# Designing a minibinder for ribonuclease VapC

The target is ribonuclease VapC from a PVC group bacterium, or possibly one domain of it: MTASGVSLVDANVWLALAVGTHFHHAPARSWFDGQLDGSCAFCRITQLALLRHLTNSKVMGSSDVQSQGQAWQTYENIRADPRVVYLDEPIGLTPVFKLLTHSSSPAHKQWTDAYLAAFAECLSLEVVTFDTGFKASPGQHVRLLTPNP

The starting design is a 73-residue minibinder: QLSKKEQKEIIKKQFLQMYKKYQKIYNYFMDKFEELDESGDDNPEEEEELQKQYKKMQKKYHKEYKKYEKLLQ

Computed backbone of the complex, before any changes:
């Protein structure tokens, strides 16, 4: 349970919510249906990731891939929901982000998850994701979405 | 003879096993699509085959998901 009651929502959850044929659509929809107004946050990184995914035929397939204009409309439709907010990057993120990313290995795929973890830590947010490998900071609340029929 | 509660627990366990099976397959496809995107090499025949297999998996998964949804209601 987060102190703020606001969740930082990973882009994989936004994509699953937006795309009815997505493998994770049903659990994303079920989770979102239970959320309170103002409780589901985008940040710049997750906004960019959603737009990139919607316009990527390898992610969407040729029949469902969107133009940039369509991707903006999809994003704006989600943002119009009173449950959804956008949060600016918190002051003080960089020191937290650096503490999470001092691995002795290159770990080049870790950067986005660590950024989101630092973002959420700075604002005491829960992270919501489908990624079982999400690397949270110690004690950080991560909600891993799974179907619960 | 199993109670209604025991029957639902068995079905719920079967659902979770089905879900985990398809989650691994989904992750395989997402990794493959990411590899194609990162490589910069175009291989339209490989991409088309992967998309075909992915859509087949989606169809099978959604059919099984709906089956279990009805069984657990």

The site takes in the target's loop from Thr21 to His24, nearby Ala26 and Pro27, the stretch from Asn56 to Ser63, Lys109, and the tail from Pro147 to Pro149. The binder meets it with two helices. All structures and binding changes described here are computational predictions, and none was observed in an experiment.

Each variant adds a mutation to the baseline, the best design up to that point, and is compared with it.

## E47R

What happens when the binder's Glu47, in helix 2, becomes arginine?

Predicted affinity is lower, and the baseline stays. Glu47 lies against the target's Lys58 and forms a salt bridge with it, whereas the arginine variant cannot be placed reliably on the target. Reversing the charge probably turns an attraction into a repulsion.

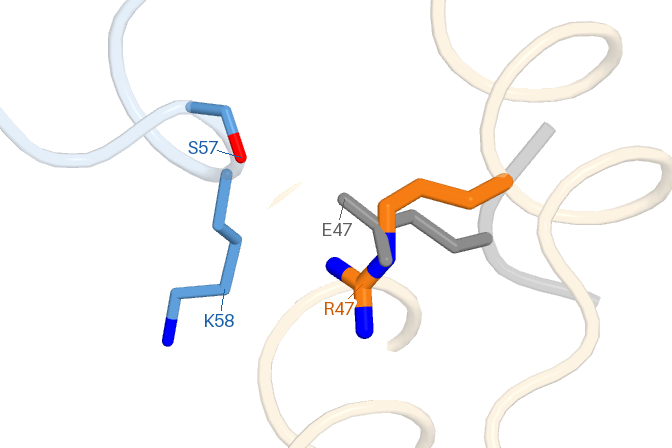
E47R near the target's Ser57 and Lys58, with the old side chain in gray, the new one in orange and target residues in blue. Here and below, any dashes link polar atoms that lie close in one sampled model; only those that persist from model to model count as bonds in the text.

## N27F

How does the binder fare with phenylalanine in place of Asn27 in helix 1?

It is a better predicted binder, and N27F is carried forward. Asn27 has no consistent partner, but Phe27 rests against the target's His24, and the added ring contact may explain the gain. The binder's Gln23 also picks up a hydrogen bond to His24, while its Lys55 loses one to the target's Ser63 and its His62 leaves the target's Thr21.

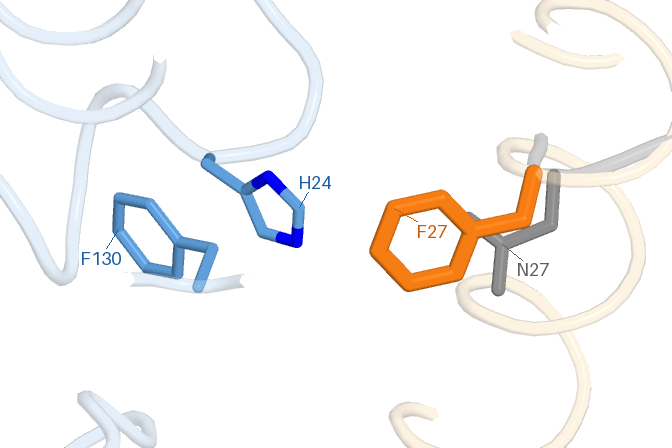
N27F with the target's His24 and Phe130.

## Q58F

What does a phenylalanine do at the binder's Gln58, in helix 2?

This mutation is expected to hurt and is not kept. Gln58 hydrogen-bonds to the backbone of the target's Thr21. Phe58 touches Thr21, His22 and Phe23 but cannot make that bond, and the binder's Phe27 loses its contact with the target's His24. A polar link seems to be worth more here than extra nonpolar surface.

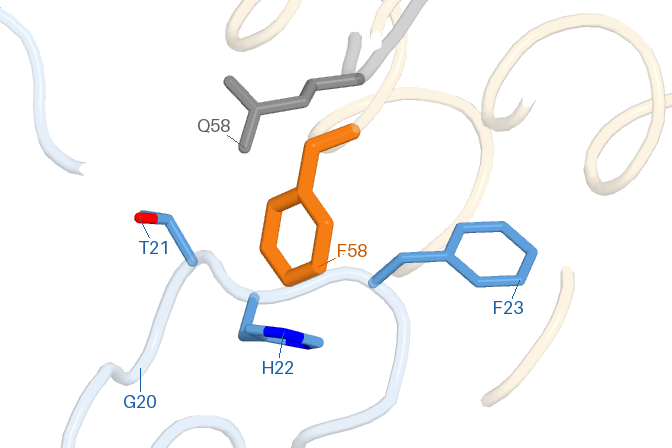
Q58F beside the target's Gly20, Thr21, His22 and Phe23.

## L72I

Near the end of helix 2, how does isoleucine compare with the binder's Leu72?

Isoleucine gives lower predicted affinity, so leucine stays. Both side chains touch the target's Pro149, and the local contacts do not explain the difference. Farther away, the binder's His62 gains a hydrogen bond to the backbone of the target's Thr21, while its Phe27 separates from the target's His24.

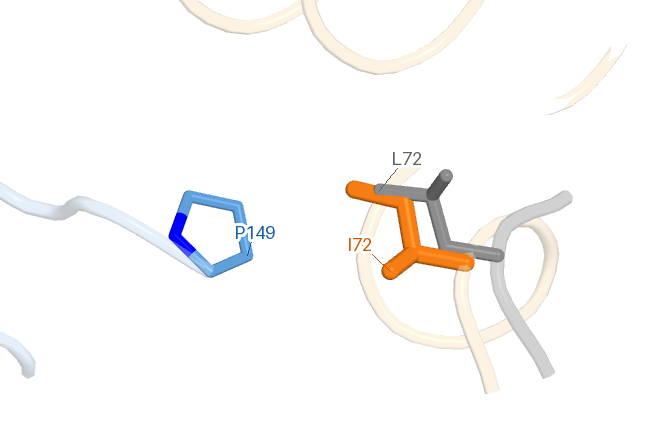
L72I next to the target's Pro149.

## Y26R

What follows from changing the binder's Tyr26, in helix 1, to arginine?

The variant is a much poorer predicted binder and is dropped. Tyr26 hydrogen-bonds to the target's His22 and nestles against His22, Phe23 and His24. With arginine, the binding arrangement becomes uncertain. A flexible, charged chain is probably a poor substitute for a flat ring among these aromatic residues.

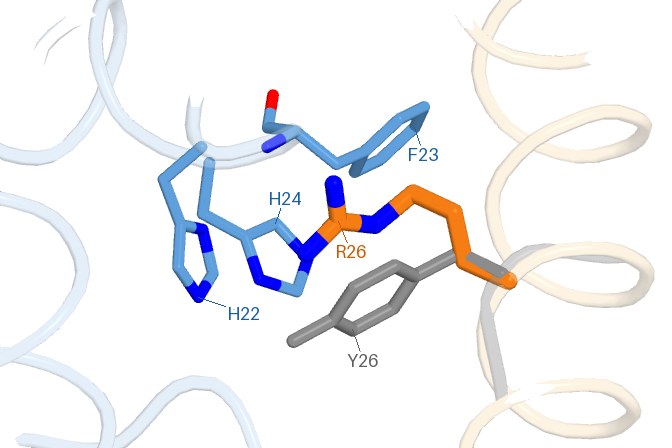
Y26R laid onto the earlier design's pose, with the target's His22, Phe23 and His24.

## Q51Y

What is the effect of tyrosine at the binder's Gln51, in helix 2?

Predicted affinity is far lower, and Gln51 remains. The glutamine hydrogen-bonds to the backbone of the target's Ser57, while the tyrosine variant has no dependable modelled position. Tyrosine carries its hydroxyl at the far end of a rigid ring, which may put it in the wrong place to maintain that bond.

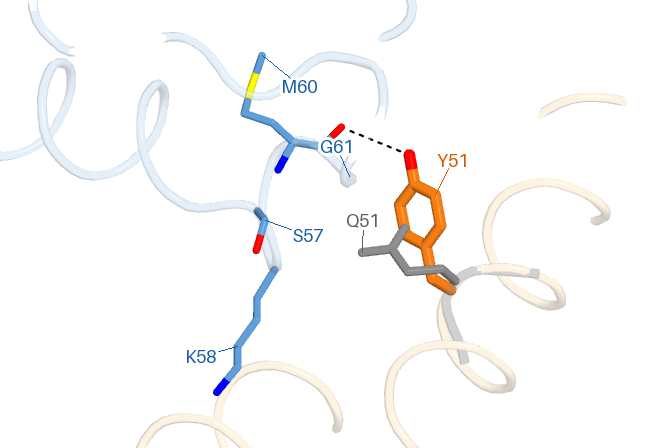
Q51Y with the target's Ser57, Lys58, Met60 and Gly61.

## Y61L

How does leucine perform in place of the binder's Tyr61, in helix 2?

Y61L is expected to hurt greatly, so the baseline is unchanged. Tyr61 is one of several binder rings gathered around the target's Phe23, and the leucine variant yields no trustworthy complex. Although leucine is hydrophobic, it probably lacks the reach and flat face that this contact needs.

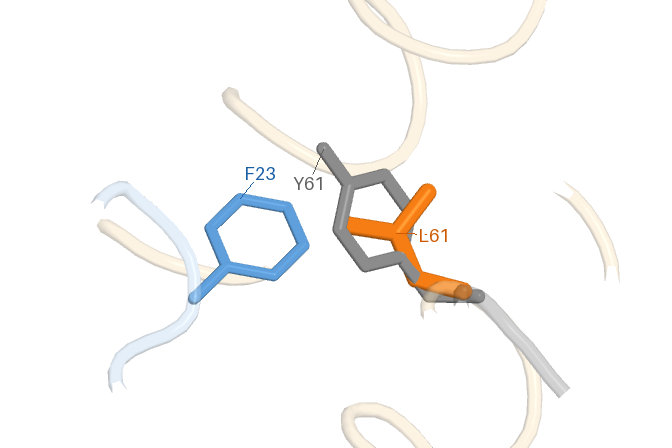
Y61L beside the target's Phe23.

## Y65R

Farther along helix 2, what comes of replacing the binder's Tyr65 with arginine?

The result is a far poorer predicted binder, which is set aside. Tyr65 only grazes the target's Ala26 in the baseline, yet the arginine variant has no clear placement. So light a contact does not account for the loss. The ring may support neighboring side chains, or a charge may be unwelcome by this nonpolar patch.

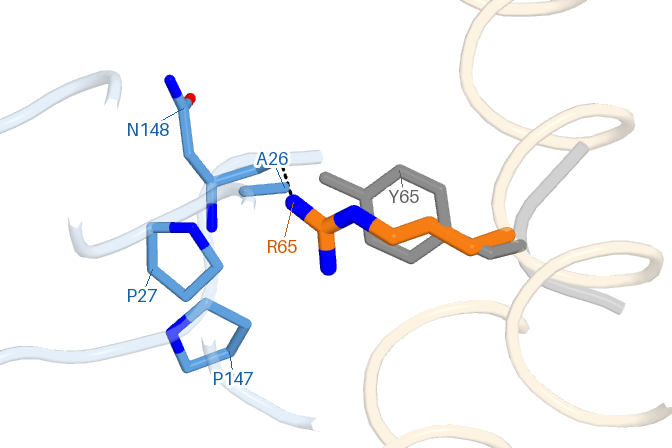
Y65R with the target's Ala26, Pro27, Pro147 and Asn148.

## Y19V

What happens if valine replaces the binder's Tyr19 in helix 1?

Predicted affinity is much lower, and tyrosine is retained. Tyr19 reaches the target's Phe23, His24 and Pro147, linking the aromatic loop to the tail. With valine, the model cannot settle on a binding position. The short side chain presumably leaves that gap unfilled.

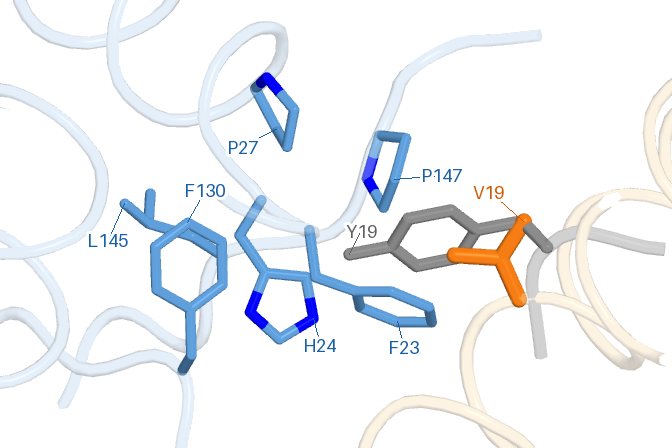
Y19V among the target's Phe23, His24, Pro27, Phe130, Leu145 and Pro147.

## F33Q

How does the design respond to glutamine at the binder's Phe33, in helix 1?

The mutation is expected to hurt badly and is discarded. Phe33 lies against the target's Lys58, and the glutamine variant's placement is doubtful. Lysine has a long hydrocarbon stem and a positive tip, both of which can pair well with an aromatic face. Glutamine probably offers too little to either.

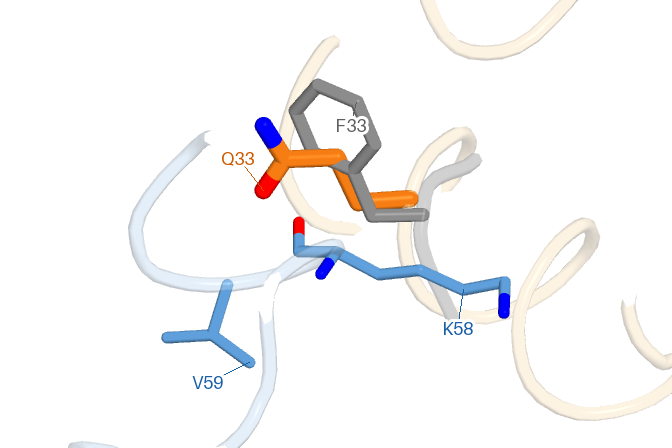
F33Q near the target's Lys58 and Val59.

## K55P

What does proline do in place of the binder's Lys55, within helix 2?

It makes a poorer predicted binder, so Lys55 stays. The lysine just brushes the target's Ser63, and proline has no regular partner. The binder's Glu35 and Asp37 gain salt bridges, but its Gln51 and Gln58 lose their hydrogen bonds to the target's backbone. Proline may distort the helix between them, although losing the lysine could also matter.

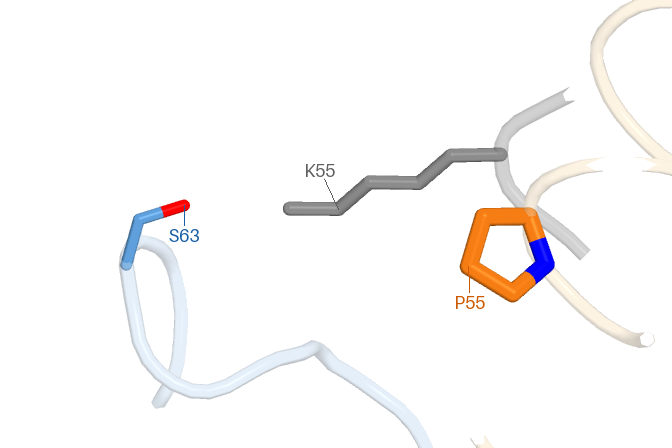
K55P with the target's Ser63.

## L36I

In helix 1, how does isoleucine compare with the binder's Leu36?

Predicted affinity is lower with isoleucine, and the mutation is not kept. Either residue touches the target's Lys58. Elsewhere, the binder's Gln23 trades its hydrogen bond to the target's His24 for one to the Phe130 backbone, and its Lys12 leaves the target's Pro149. Isoleucine's branch near the backbone may shift the helix, but the contacts give no clear cause.

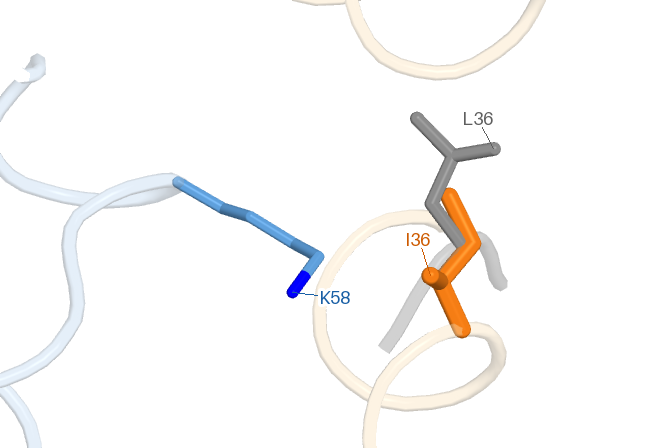
L36I against the target's Lys58.

## L72M

What is the outcome of placing methionine at the binder's Leu72?

This variant is a much poorer predicted binder, leaving the baseline as it is. Leucine meets the target's Pro149, whereas with methionine the whole complex is uncertain. Taken with L72I, this suggests that hydrophobicity alone is insufficient. Leucine's shape may matter, either against the proline or within the binder.

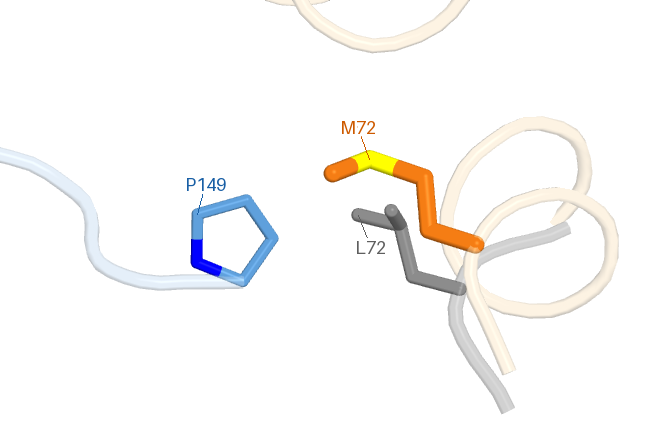
L72M next to the target's Pro149.

## Q58N

What happens when the binder's Gln58 is shortened to asparagine?

Q58N is expected to help, and it joins N27F in the baseline. Asn58 preserves the hydrogen bond to the backbone of the target's Thr21 that phenylalanine could not make. The binder's His62 and Lys55 gain hydrogen bonds to the target's His22 backbone and Ser63, respectively, while its Gln23 loses the one to His24. The shorter amide may let helix 2 sit more snugly.

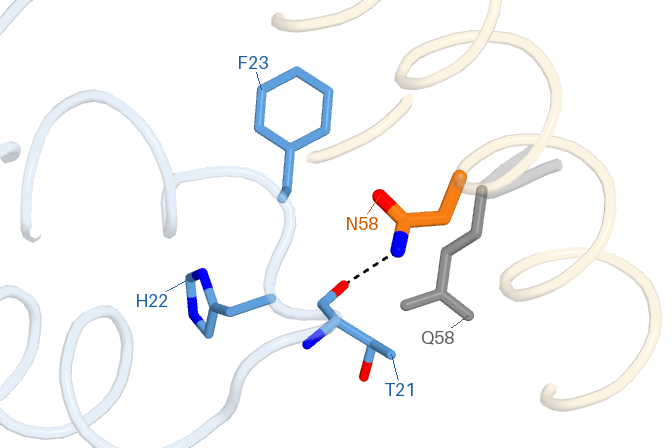
Q58N beside the target's Thr21, His22 and Phe23.

## D37N

How does asparagine serve in place of the binder's Asp37, in helix 1?

Predicted affinity is far lower, so aspartate remains. Asp37 hydrogen-bonds to the target's Asn56 and rests against Lys58. Asn37 still touches Lys58 but lacks the hydrogen bond, and the binder's Leu36 loses contact with that lysine. Since the two side chains are similar in size, the negative charge and its strength as a hydrogen-bond acceptor probably matter.

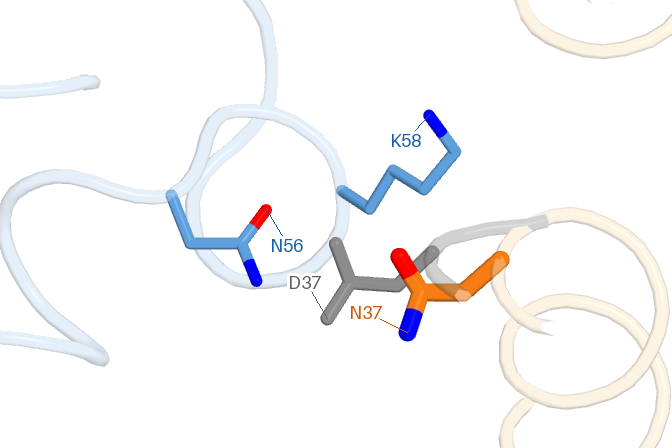
D37N with the target's Asn56 and Lys58.

## Q51W

What does tryptophan do at the binder's Gln51?

It gives a far better predicted binder and is carried forward with N27F and Q58N. In this baseline, Gln51 hydrogen-bonds to the backbone of the target's Lys58 and touches Gly61. Trp51 bonds to the Ser57 backbone and spreads across Val59, Met60 and Gly61.

Tyrosine had the opposite effect, though on an earlier baseline, so a ring alone is unlikely to be the explanation. Tryptophan probably combines a broad surface with a ring NH well placed to donate a hydrogen bond.

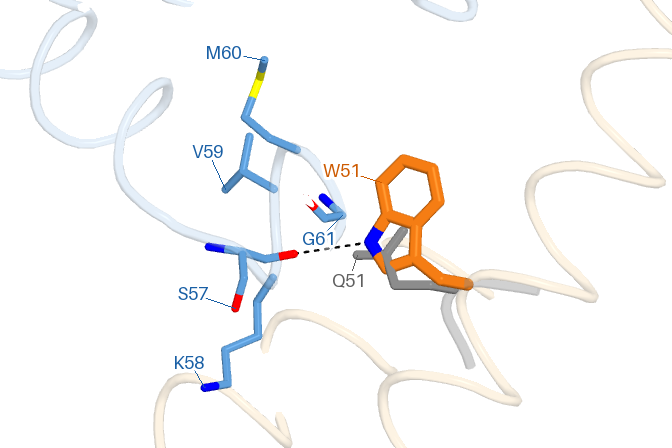
Q51W with the target's Ser57, Lys58, Val59, Met60 and Gly61.

## Y26S

How does the binder fare with serine at Tyr26?

The change is expected to hurt severely and is not adopted. Tyr26 now contacts the target's Phe23 and His24, while serine reaches only Phe23. The binder's Glu34 also loses its salt bridge to the target's Lys109, and new ones formed by the binder's Asp37 and Lys55 do not compensate. As with arginine, the missing ring is the likely problem.

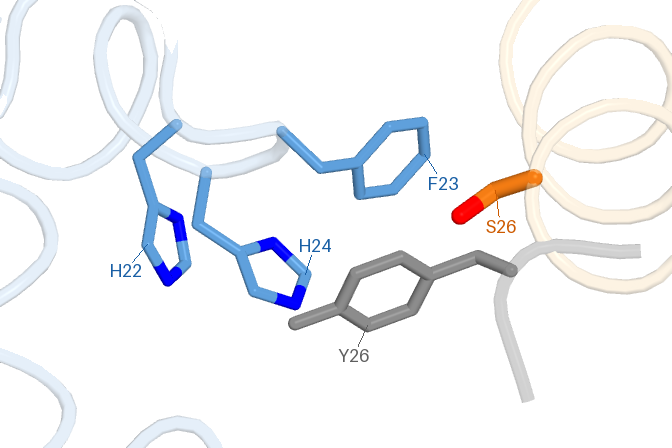
Y26S near the target's His22, Phe23 and His24.

## Y22L

What follows when the binder's Tyr22, in helix 1, becomes leucine?

Predicted affinity is much lower, and the baseline stands. Tyr22 leans on the target's Phe23, and the leucine variant cannot be positioned with any certainty. The result echoes Y61L and suggests that Phe23 is better enclosed by rings than by smaller aliphatic side chains.

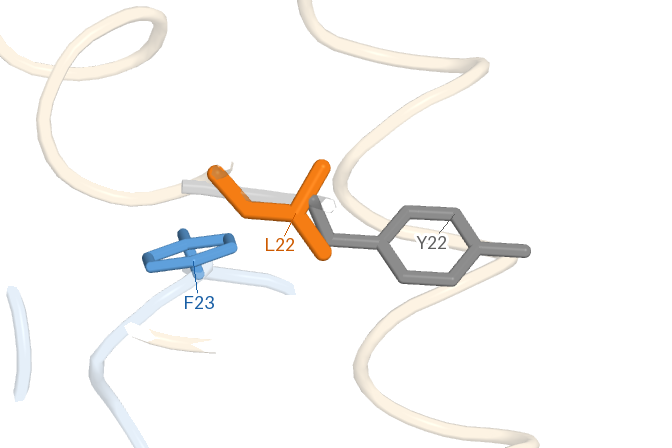
Y22L beside the target's Phe23.

## K55H

What is the effect of histidine at the binder's Lys55?

The variant is a poorer predicted binder and is not kept. Lysine's light contact with the target's Ser63 disappears, and histidine finds no lasting replacement. The binder's Glu47 and Trp51 both lose hydrogen bonds to the target's Ser57, although its His62 gains one to the Thr21 backbone. Both proline and histidine disturb neighboring bonds, so lysine may help indirectly by keeping this part of helix 2 in place.

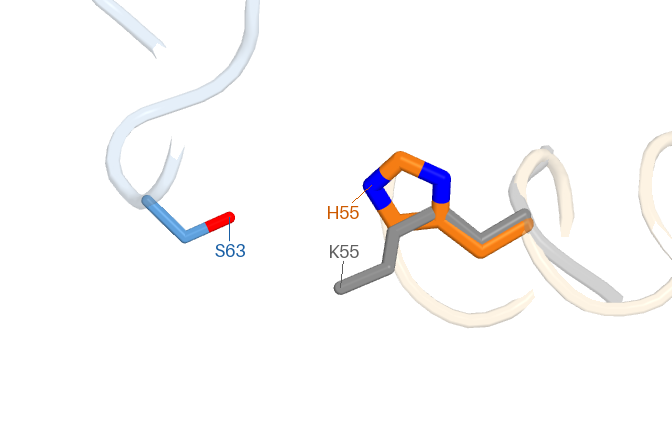
K55H with the target's Ser63.

## The final design

The best design overall carries N27F + Q51W + Q58N: QLSKKEQKEIIKKQFLQMYKKYQKIYFYFMDKFEELDESGDDNPEEEEELWKQYKKMNKKYHKEYKKYEKLLQ

Its predicted affinity is far higher than that of the starting design, and its interface is modelled with confidence. Phe27 has no consistent target contact in this model, so its ring contact with the target's His24 may not be the whole reason for its predicted benefit.

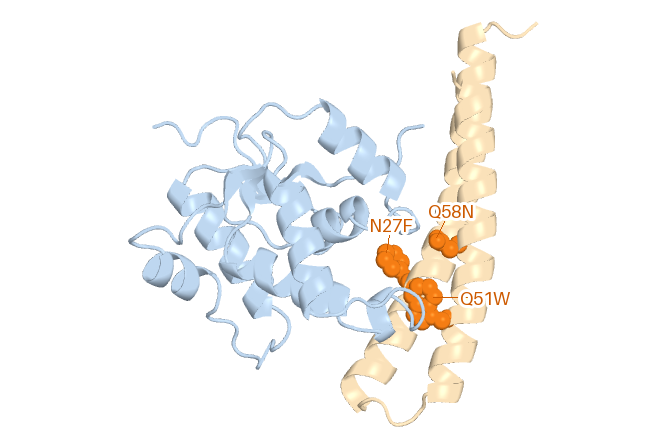
The whole final complex, with the target in pale blue, the binder in pale orange and the side chains that differ from the start as orange spheres.

## What this target wants from a binder

The predictions favor an aromatic enclosure for the target's Phe23, built from the binder's Tyr19, Tyr22, Tyr26 and Tyr61, with phenylalanine nearby at position 27. Along the target's proline-rich tail, they favor keeping the binder's Tyr65 and Leu72.

Around the target's Lys58, they favor nonpolar cover from the binder's Phe33 and Leu36, together with negative charge from Asp37 and Glu47. The binder's Glu34 and Glu38 pair with the target's Lys109 in the final model, though neither was mutated.

Where the target offers backbone for hydrogen bonding, the predictions favor donors of suitable shape: tryptophan at binder position 51 for the target's Ser57, and the short amide of asparagine at binder position 58 for the target's Thr21.

They disfavor replacing the interface rings with smaller or charged side chains, neutralizing or reversing the acids near the target's Lys58, and adding rings that cannot keep a backbone hydrogen bond. They also weigh against proline or histidine at the binder's Lys55, and against even conservative swaps of its Leu36 and Leu72.